Designing a Minibinder for a Haloarculaceae Ester Cyclase

The target was an ester cyclase from Haloarculaceae.

Target sequence: MSRAERVRRVERVFEAFNDHDTDGIVAEMAPEGTFTDPFQDEPLAKAEFHEMCVGFFDVFPDARWERERVIGGEDSTVAVQATLYGTFEESLEHVPPTGESLALPTVSLFTMSDAGITTWRDYWDLATFKRQLGISFPAVLGHLPRMLRWKLRTL

Starting binder sequence: SKEMVKYVADQAMTILGAAIGSLDPEKAAKMLPKDVFDQAKAKVREVAGEVAKKMNPDEQALLKKYVQAIFDLFDGLVAFEEKYPNN

Predicted starting complex, target first:
Amino acid sequence: MSRAERVRRVERVFEAFNDHDTDGIVAEMAPEGTFTDPFQDEPLAKAEFHEMCVGFFDVFPDARWERERVIGGEDSTVAVQATLYGTFEESLEHVPPTGESLALPTVSLFTMSDAGITTWRDYWDLATFKRQLGISFPAVLGHLPRMLRWKLRTL
Amino acid sequence: SKEMVKYVADQAMTILGAAIGSLDPEKAAKMLPKDVFDQAKAKVREVAGEVAKKMNPDEQALLKKYVQAIFDLFDGLVAFEEKYPNN
């Protein structure tokens, strides 16, 4: 697989992400492909990553991942500098939404074989993620009335 | 009535918010003090219990829903911070 073909595969991943096409995202992964990011203690297998993507688009229904720089390596590596955008509109792991927005700088590293992406690692700052979403302590205290109203929405 | 439920909810938010808002960010990155959080919940239950004595069953049911929602909210915030501490 050429450098250009490896870069094109990664570009299709970002295109599928921006279409919220979770099947299209994981179709670019090799069967043994894994994903990890700051939320993961262990790499996710392809099926687990698919479920993570489904959940992510539920939490951020307007999610967009805008590429700024794509770098094809001499080896099987592709690096992407990007910004992840989204509005916190549904519960994230039992934390009610604040309505705040992400503009999160990310770097993604991909390695691949002829079968597809074999490793996918996202680098971004967890403290920045929490701060942008308004869920850092003590700033989260300002969102408690809204979060409580959301919890009580069925009353 | 509804004024009493709002009073208890406001007290609960104040008590629990003060408990978690006083946390050292470094300690929040490791593990939150469970005994402080549990003591705050116990205080909320005491306030709710005293107010409930003056309520009919429908008002008591509403109060219970509010208190439970507040506990669930704070449980979620604490659990998320424990699972995903800052670096």
């Amino acid at each position: 697989m050429s450098r250009a073909e490896r870069v094109r595969r990664v570009e299709r991943v970002f295109e599928a992400f921006n279409d919220h096409d979770t099947d299209g995202i994981v179709a670019e992964m090799a069967p043994e492909g894994t994903f990890t990011d700051p939320f993961q203690d262990e790499p996710l297998a392809k099926a687990e990553f698919h479920e993570m993507c489904v959940g992510f688009f539920d939490v951020f229904p307007d999610a967009r991942w805008e590429r700024e720089r794509v770098i094809g390596g001499e080896d099987s590596t592709v690096a992407v500098q990007a910004t992840l955008y989204g509005t916190f509109e549904e519960s994230l792991e039992h934390v009610p939404p604040t309505g705040e927005s992400l503009a999160l700088p990310t770097v993604s590293l991909f390695t691949m074989s002829d079968a597809g992406i074999t490793t996918w690692r996202d680098y971004w700052d967890l403290a920045t993620f929490k701060r942008q979403l308004g869920i850092s302590f003590p700033a989260v205290l300002g969102h408690l009335p809204r979060m409580l109203r959301w919890k009580l929405r069925t009353l | 009535s509804k004024e009493m439920v709002k009073y208890v909810a406001d007290q609960a938010m104040t008590i629990l918010g003060a408990a978690i808002g006083s946390l050292d960010p470094e300690k929040a990155a490791k593990m939150l003090p469970k005994d402080v959080f549990d003591q705050a919940k116990a205080k909320v239950r005491e306030v709710a219990g005293e107010v409930a004595k003056k309520m009919n069953p429908d008002e008591q049911a509403l109060l219970k829903k509010y208190v439970q929602a507040i506990f669930d909210l704070f449980d979620g915030l604490v659990a998320f911070e424990e699972k995903y501490p800052n670096n």

All structures and changes in binding described here were predicted by computation, and none was checked by measurement.

The first trial made the substitution F80->L in the binder's fourth helix, and the result was a predicted loss. F80 had nestled among the target's F39, L92, E93, V95, K130 and I135, whereas leucine reached only V95 and I135. Leucine is also hydrophobic, so the site probably needed the size and flat face of the ring.

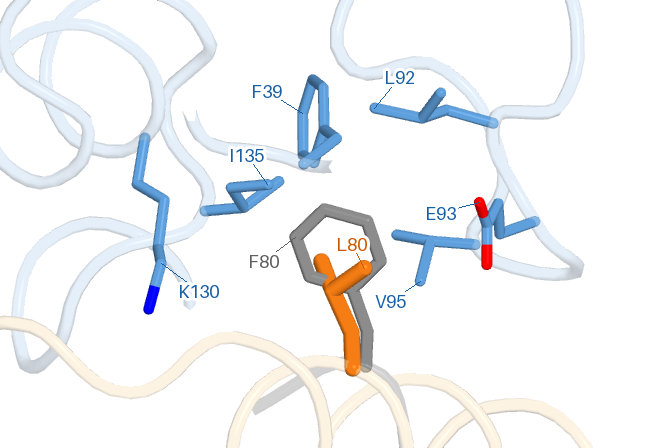
F80->L is shown with target residues F39, L92, E93, V95, K130 and I135, with the old side chain in gray, the new one in orange and the target in blue. Here and below, any dashes link polar atoms that lie close in one sampled model; the text counts only contacts that most of the models share.

The second trial combined G21->A, G76->N and E81->F, with no predicted change in affinity. In helix 1, A21 remained as marginal as the glycine. In helix 4, N76 gained a hydrogen bond to the backbone of target H94, while F81 traded a salt bridge with target K130 for broader packing against I135, F137 and V140. Gains and losses may have canceled, and the starting sequence remained the working design.

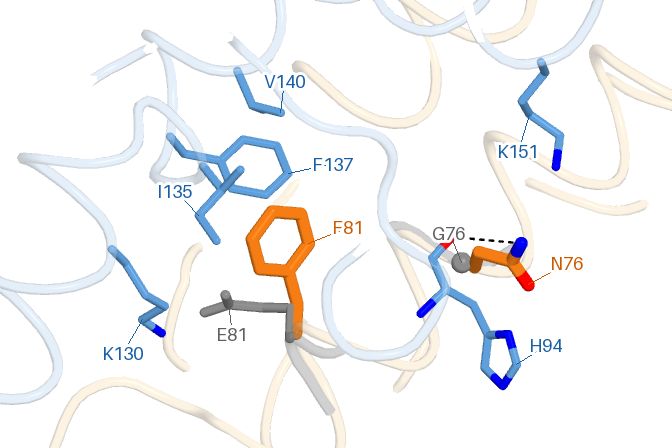
E81->F and G76->N are shown with target residues H94, K130, I135, F137 and V140.

M13->F, A69->I and Y84->L, tested together in the third trial, were expected to reduce affinity. F13 and I69 each reached an additional target residue. In the binder's C-terminal loop, however, L84 kept contact with target F39 but lost tyrosine's hydrogen bonds to E93 and K130, and the binder's N86 let go of target A127 and K130. Disruption of this polar network was a plausible cause, although no substitution was tested alone.

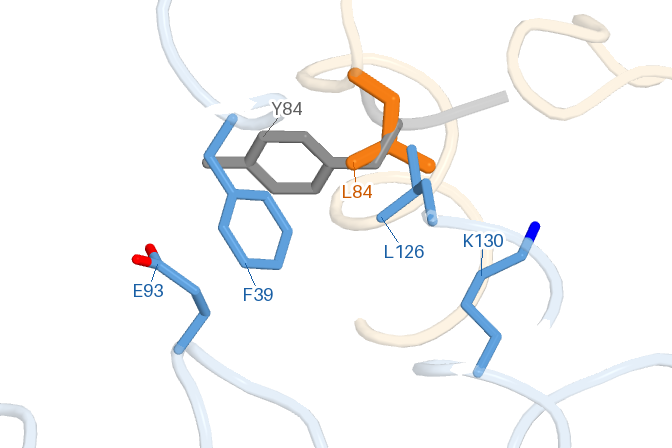
Y84->L is shown with target residues F39, E93, L126 and K130.

The fourth trial introduced I70->W, K83->R and P85->M, and the variant ranked lower. In helix 4, W70 added target L152 to isoleucine's contact with L148, but R83 lost the salt bridge to target E93, and M85 found no steady partner. The binder shifted on the target, rearranging the contacts of helix 1, perhaps to accommodate the bulky tryptophan.

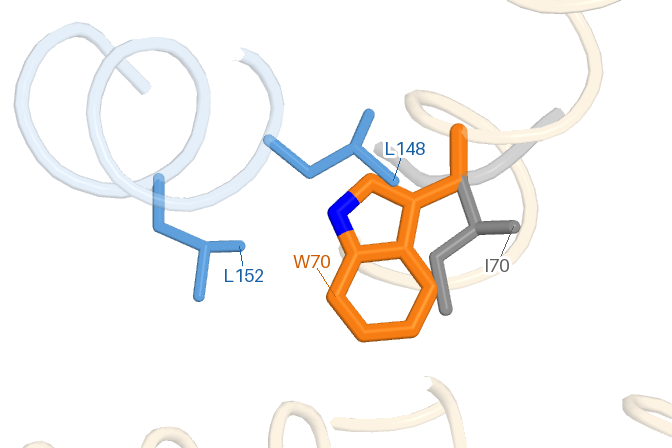
I70->W is shown with target residues L148 and L152.

In the fifth trial, F80->S was predicted to destabilize the complex severely. No reliable bound arrangement emerged, so serine's contacts could not be described. A small polar side chain would presumably leave the ring's largely hydrophobic site empty, consistent with the milder loss seen for leucine.

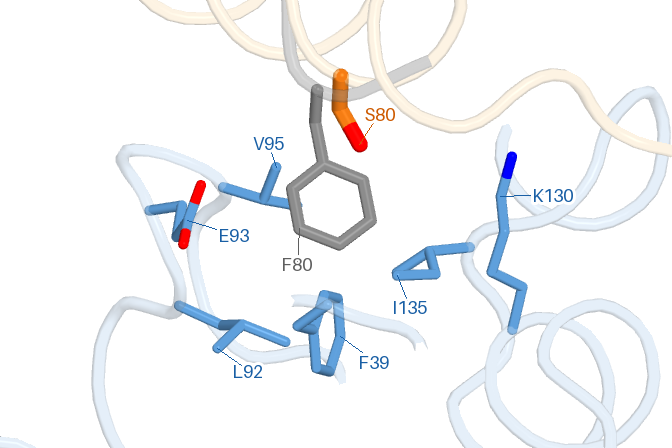
F80->S is shown with target residues F39, L92, E93, V95, K130 and I135.

The sixth trial, D72->N, F74->N and Y84->D, was computed to be unfavorable. The two asparagines in helix 4 only grazed target K151 and L144, against which the original residues had packed. D84 gave up the tyrosine's packing and hydrogen bonds and placed a negative charge near target D41. The binder also shifted, and both charge repulsion and lost packing could have contributed.

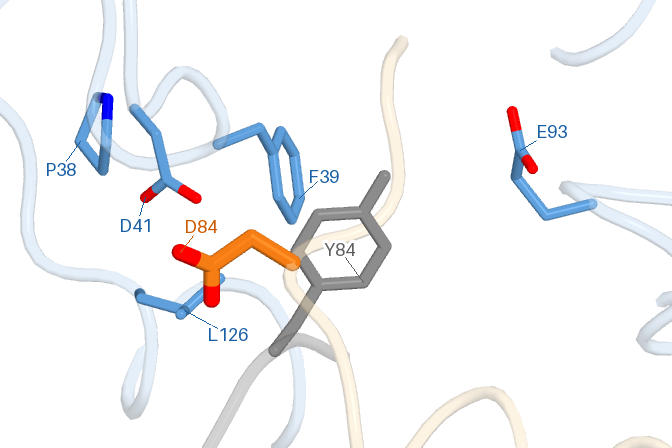
Y84->D is shown with target residues P38, F39, D41, E93 and L126.

With I20->F alone, the seventh trial ranked level with the working design. This helix 1 position exchanged a contact with target F137 for one with V140. One hydrophobic contact apparently stood in for another, and the substitution was not kept.

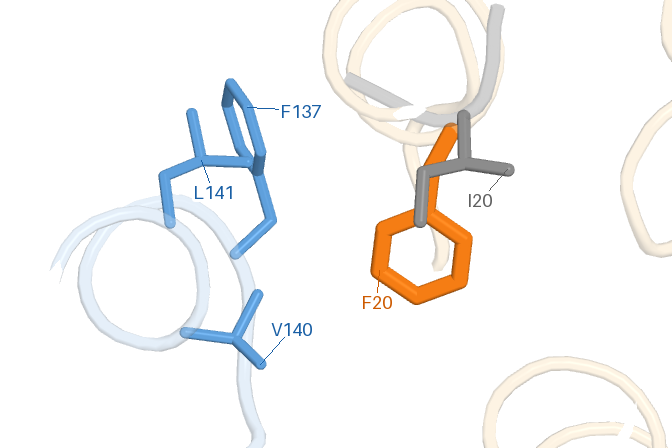
I20->F is shown with target residues F137, V140 and L141.

The eighth trial tested K83->R by itself and left predicted affinity essentially unchanged. Arginine preserved the salt bridge to target E93, suggesting that either positive residue could serve. The loss in the fourth trial was therefore unlikely to have come from this substitution alone.

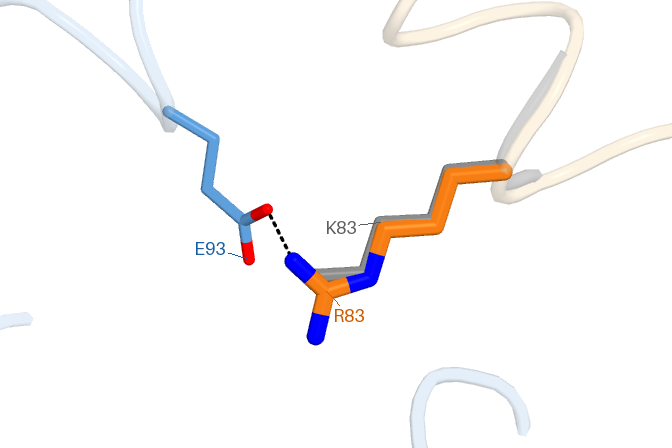
K83->R is shown with target residue E93.

Q11->E, G49->A and G76->N made up the ninth trial, which was computed to be neutral. Positions 11 and 49, in helices 1 and 3, had no steady contact with the target before or after. N76 again hydrogen-bonded to the backbone of target H94, and again the added bond came without a predicted benefit.

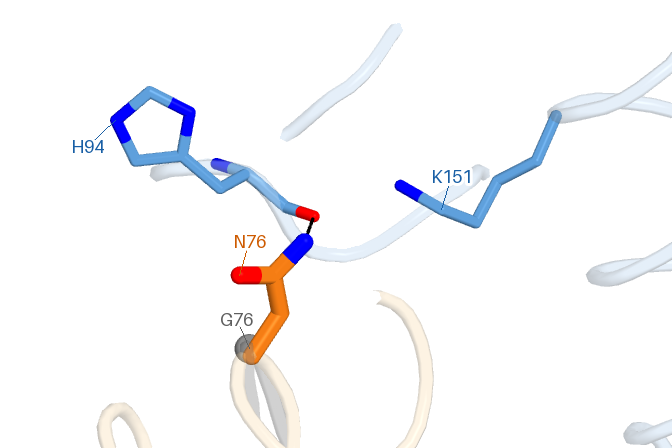
G76->N is shown with target residues H94 and K151.

The tenth trial brought together L77->F, E81->P and P85->T, producing a large predicted loss. F77 retained leucine's contacts with target V95 and V140 and added L144 and M147, while T85 stayed peripheral. P81 lost the salt bridge to target K130, and as the binder shifted, its F80 separated from target L92 and K130. Phenylalanine at 81 had also removed that bridge without a net loss, so distortion of helix 4 by proline, or crowding by F77, was a likelier explanation.

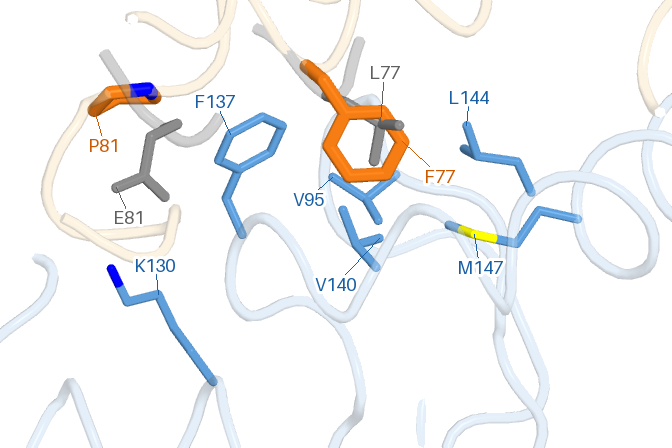
L77->F and E81->P are shown with target residues V95, K130, F137, V140, L144 and M147.

In the eleventh trial, Y66->A, A69->M and F80->V, all in helix 4, were expected to reduce affinity sharply. A66 largely withdrew from target L152 and L155, although M69 reached both. V80 merely brushed target V95, and the binder's K83 and Y84 lost their hold on target E93. The outcome fitted the earlier evidence that position 80 needed a large side chain, but removal of Y66 may have added to it.

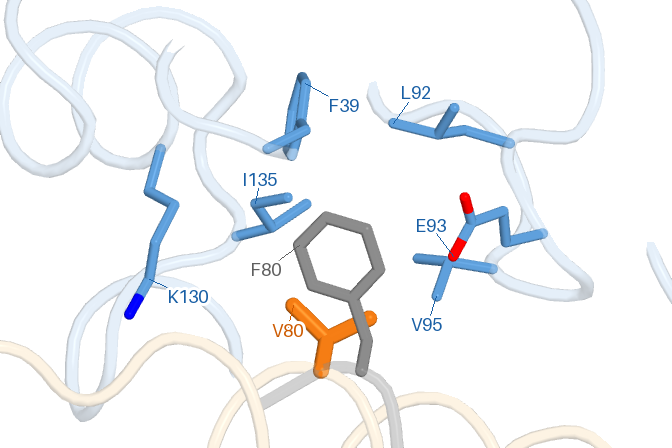
F80->V is shown with target residues F39, L92, E93, V95, K130 and I135.

The twelfth trial made the single substitution L73->I in helix 4 and gave a predicted gain. Isoleucine kept leucine's contacts with target P96, M147 and L148 and added K151. Nearby, the binder's A69 also reached target K151, and its D72 formed a salt bridge with that lysine. Branching closer to the backbone may have seated this stretch of helix better, outweighing lost contacts from the binder's M13 and E81. This variant became the working design.

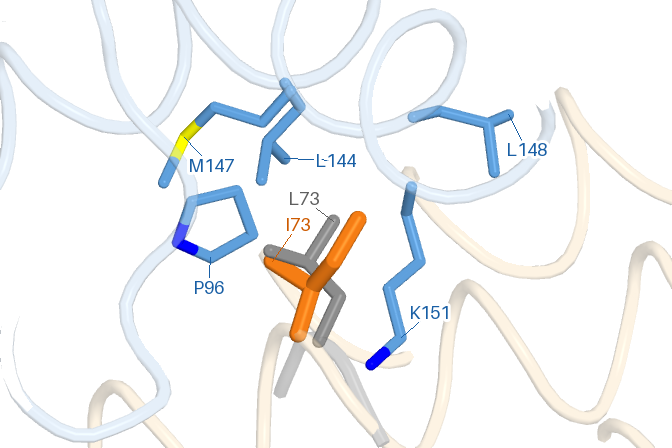
L73->I is shown with target residues P96, L144, M147, L148 and K151.

The thirteenth trial added A9->K, M31->E and D72->E, which together were predicted to stabilize the complex. In helix 1, where alanine had scarcely reached the target, the long K9 side chain lay against target L152 and hydrogen-bonded to its backbone. The loop residue E31 only skimmed target F137, and E72 maintained the salt bridge to K151. K9 made the clearest new interaction, but its contribution was not isolated. All three substitutions entered the working design.

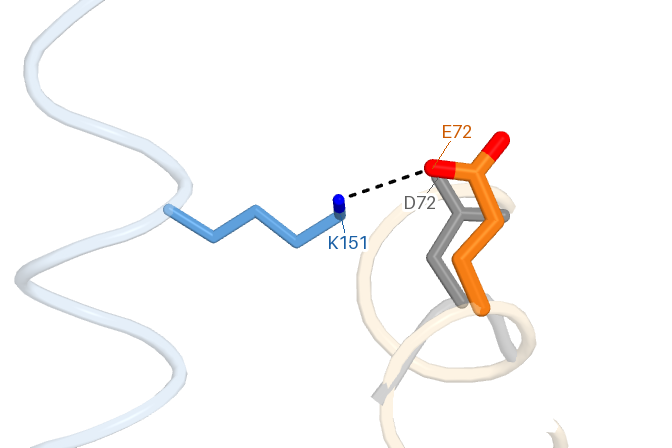
D72->E is shown with target residue K151.

The fourteenth trial tested the reversion E72->D, and the variant ranked about the same. The shorter aspartate lost the salt bridge and was left with little contact with target K151. This suggested that the bridge mattered little here, and that the preceding gain owed more to K9 or E31. The working design retained E72.

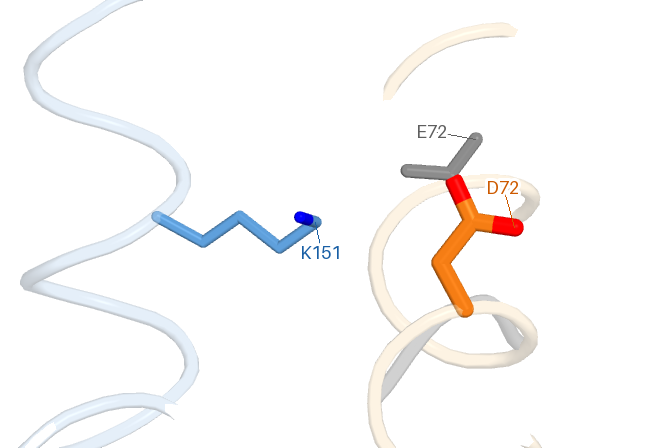
E72->D is shown with target residue K151.

The fifteenth trial combined I20->K, I70->L and Y84->L and was computed to be unfavorable. I20 had by then settled against target L144 and P145, and lysine kept only P145. L70 preserved the contact with target L148. As before, L84 lost the hydrogen bonds to target E93 and K130, and the binder's N86 disengaged. The repetition implicated the loss of tyrosine, although a new charge beside a hydrophobic surface could also have been costly.

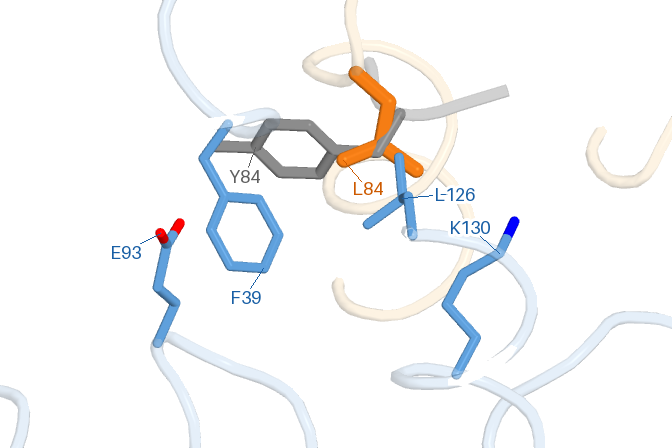
Y84->L is shown with target residues F39, E93, L126 and K130.

The best design was that of the thirteenth trial, carrying A9->K, M31->E, D72->E and L73->I. It ranked far higher than the starting binder, and its interface was predicted with confidence.

Final binder sequence: SKEMVKYVKDQAMTILGAAIGSLDPEKAAKELPKDVFDQAKAKVREVAGEVAKKMNPDEQALLKKYVQAIFEIFDGLVAFEEKYPNN

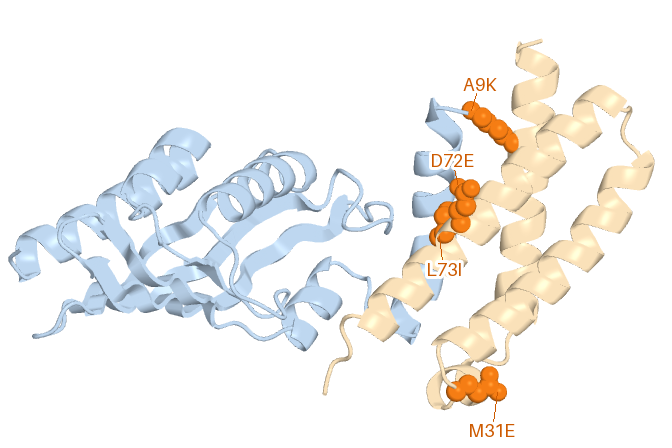
The final complex is shown with the target in pale blue, the binder in pale orange and the side chains that differ from the start as orange spheres.

For this target, the predictions favored a largely hydrophobic face on the binder's helix 4. Its clearest requirement was the aromatic F80, set among target F39, L92, V95 and I135. Isoleucine was preferred to leucine at binder position 73, and Y66, I70, F74 and L77 extended the face, with M13, L16 and I20 of helix 1 covering the target's L144, P145 and L148. Around this core, the favored design had Y84 bonding to target E93 and K130, a positive residue at 83 facing E93, and K9 reaching the backbone of target L152. Binder position 72 accepted either acidic residue. The predictions argued against smaller side chains at 80 and, less directly because other substitutions accompanied them, against replacing Y84, placing a negative charge near target D41, or introducing proline at 81 or bulky rings at 70 and 77.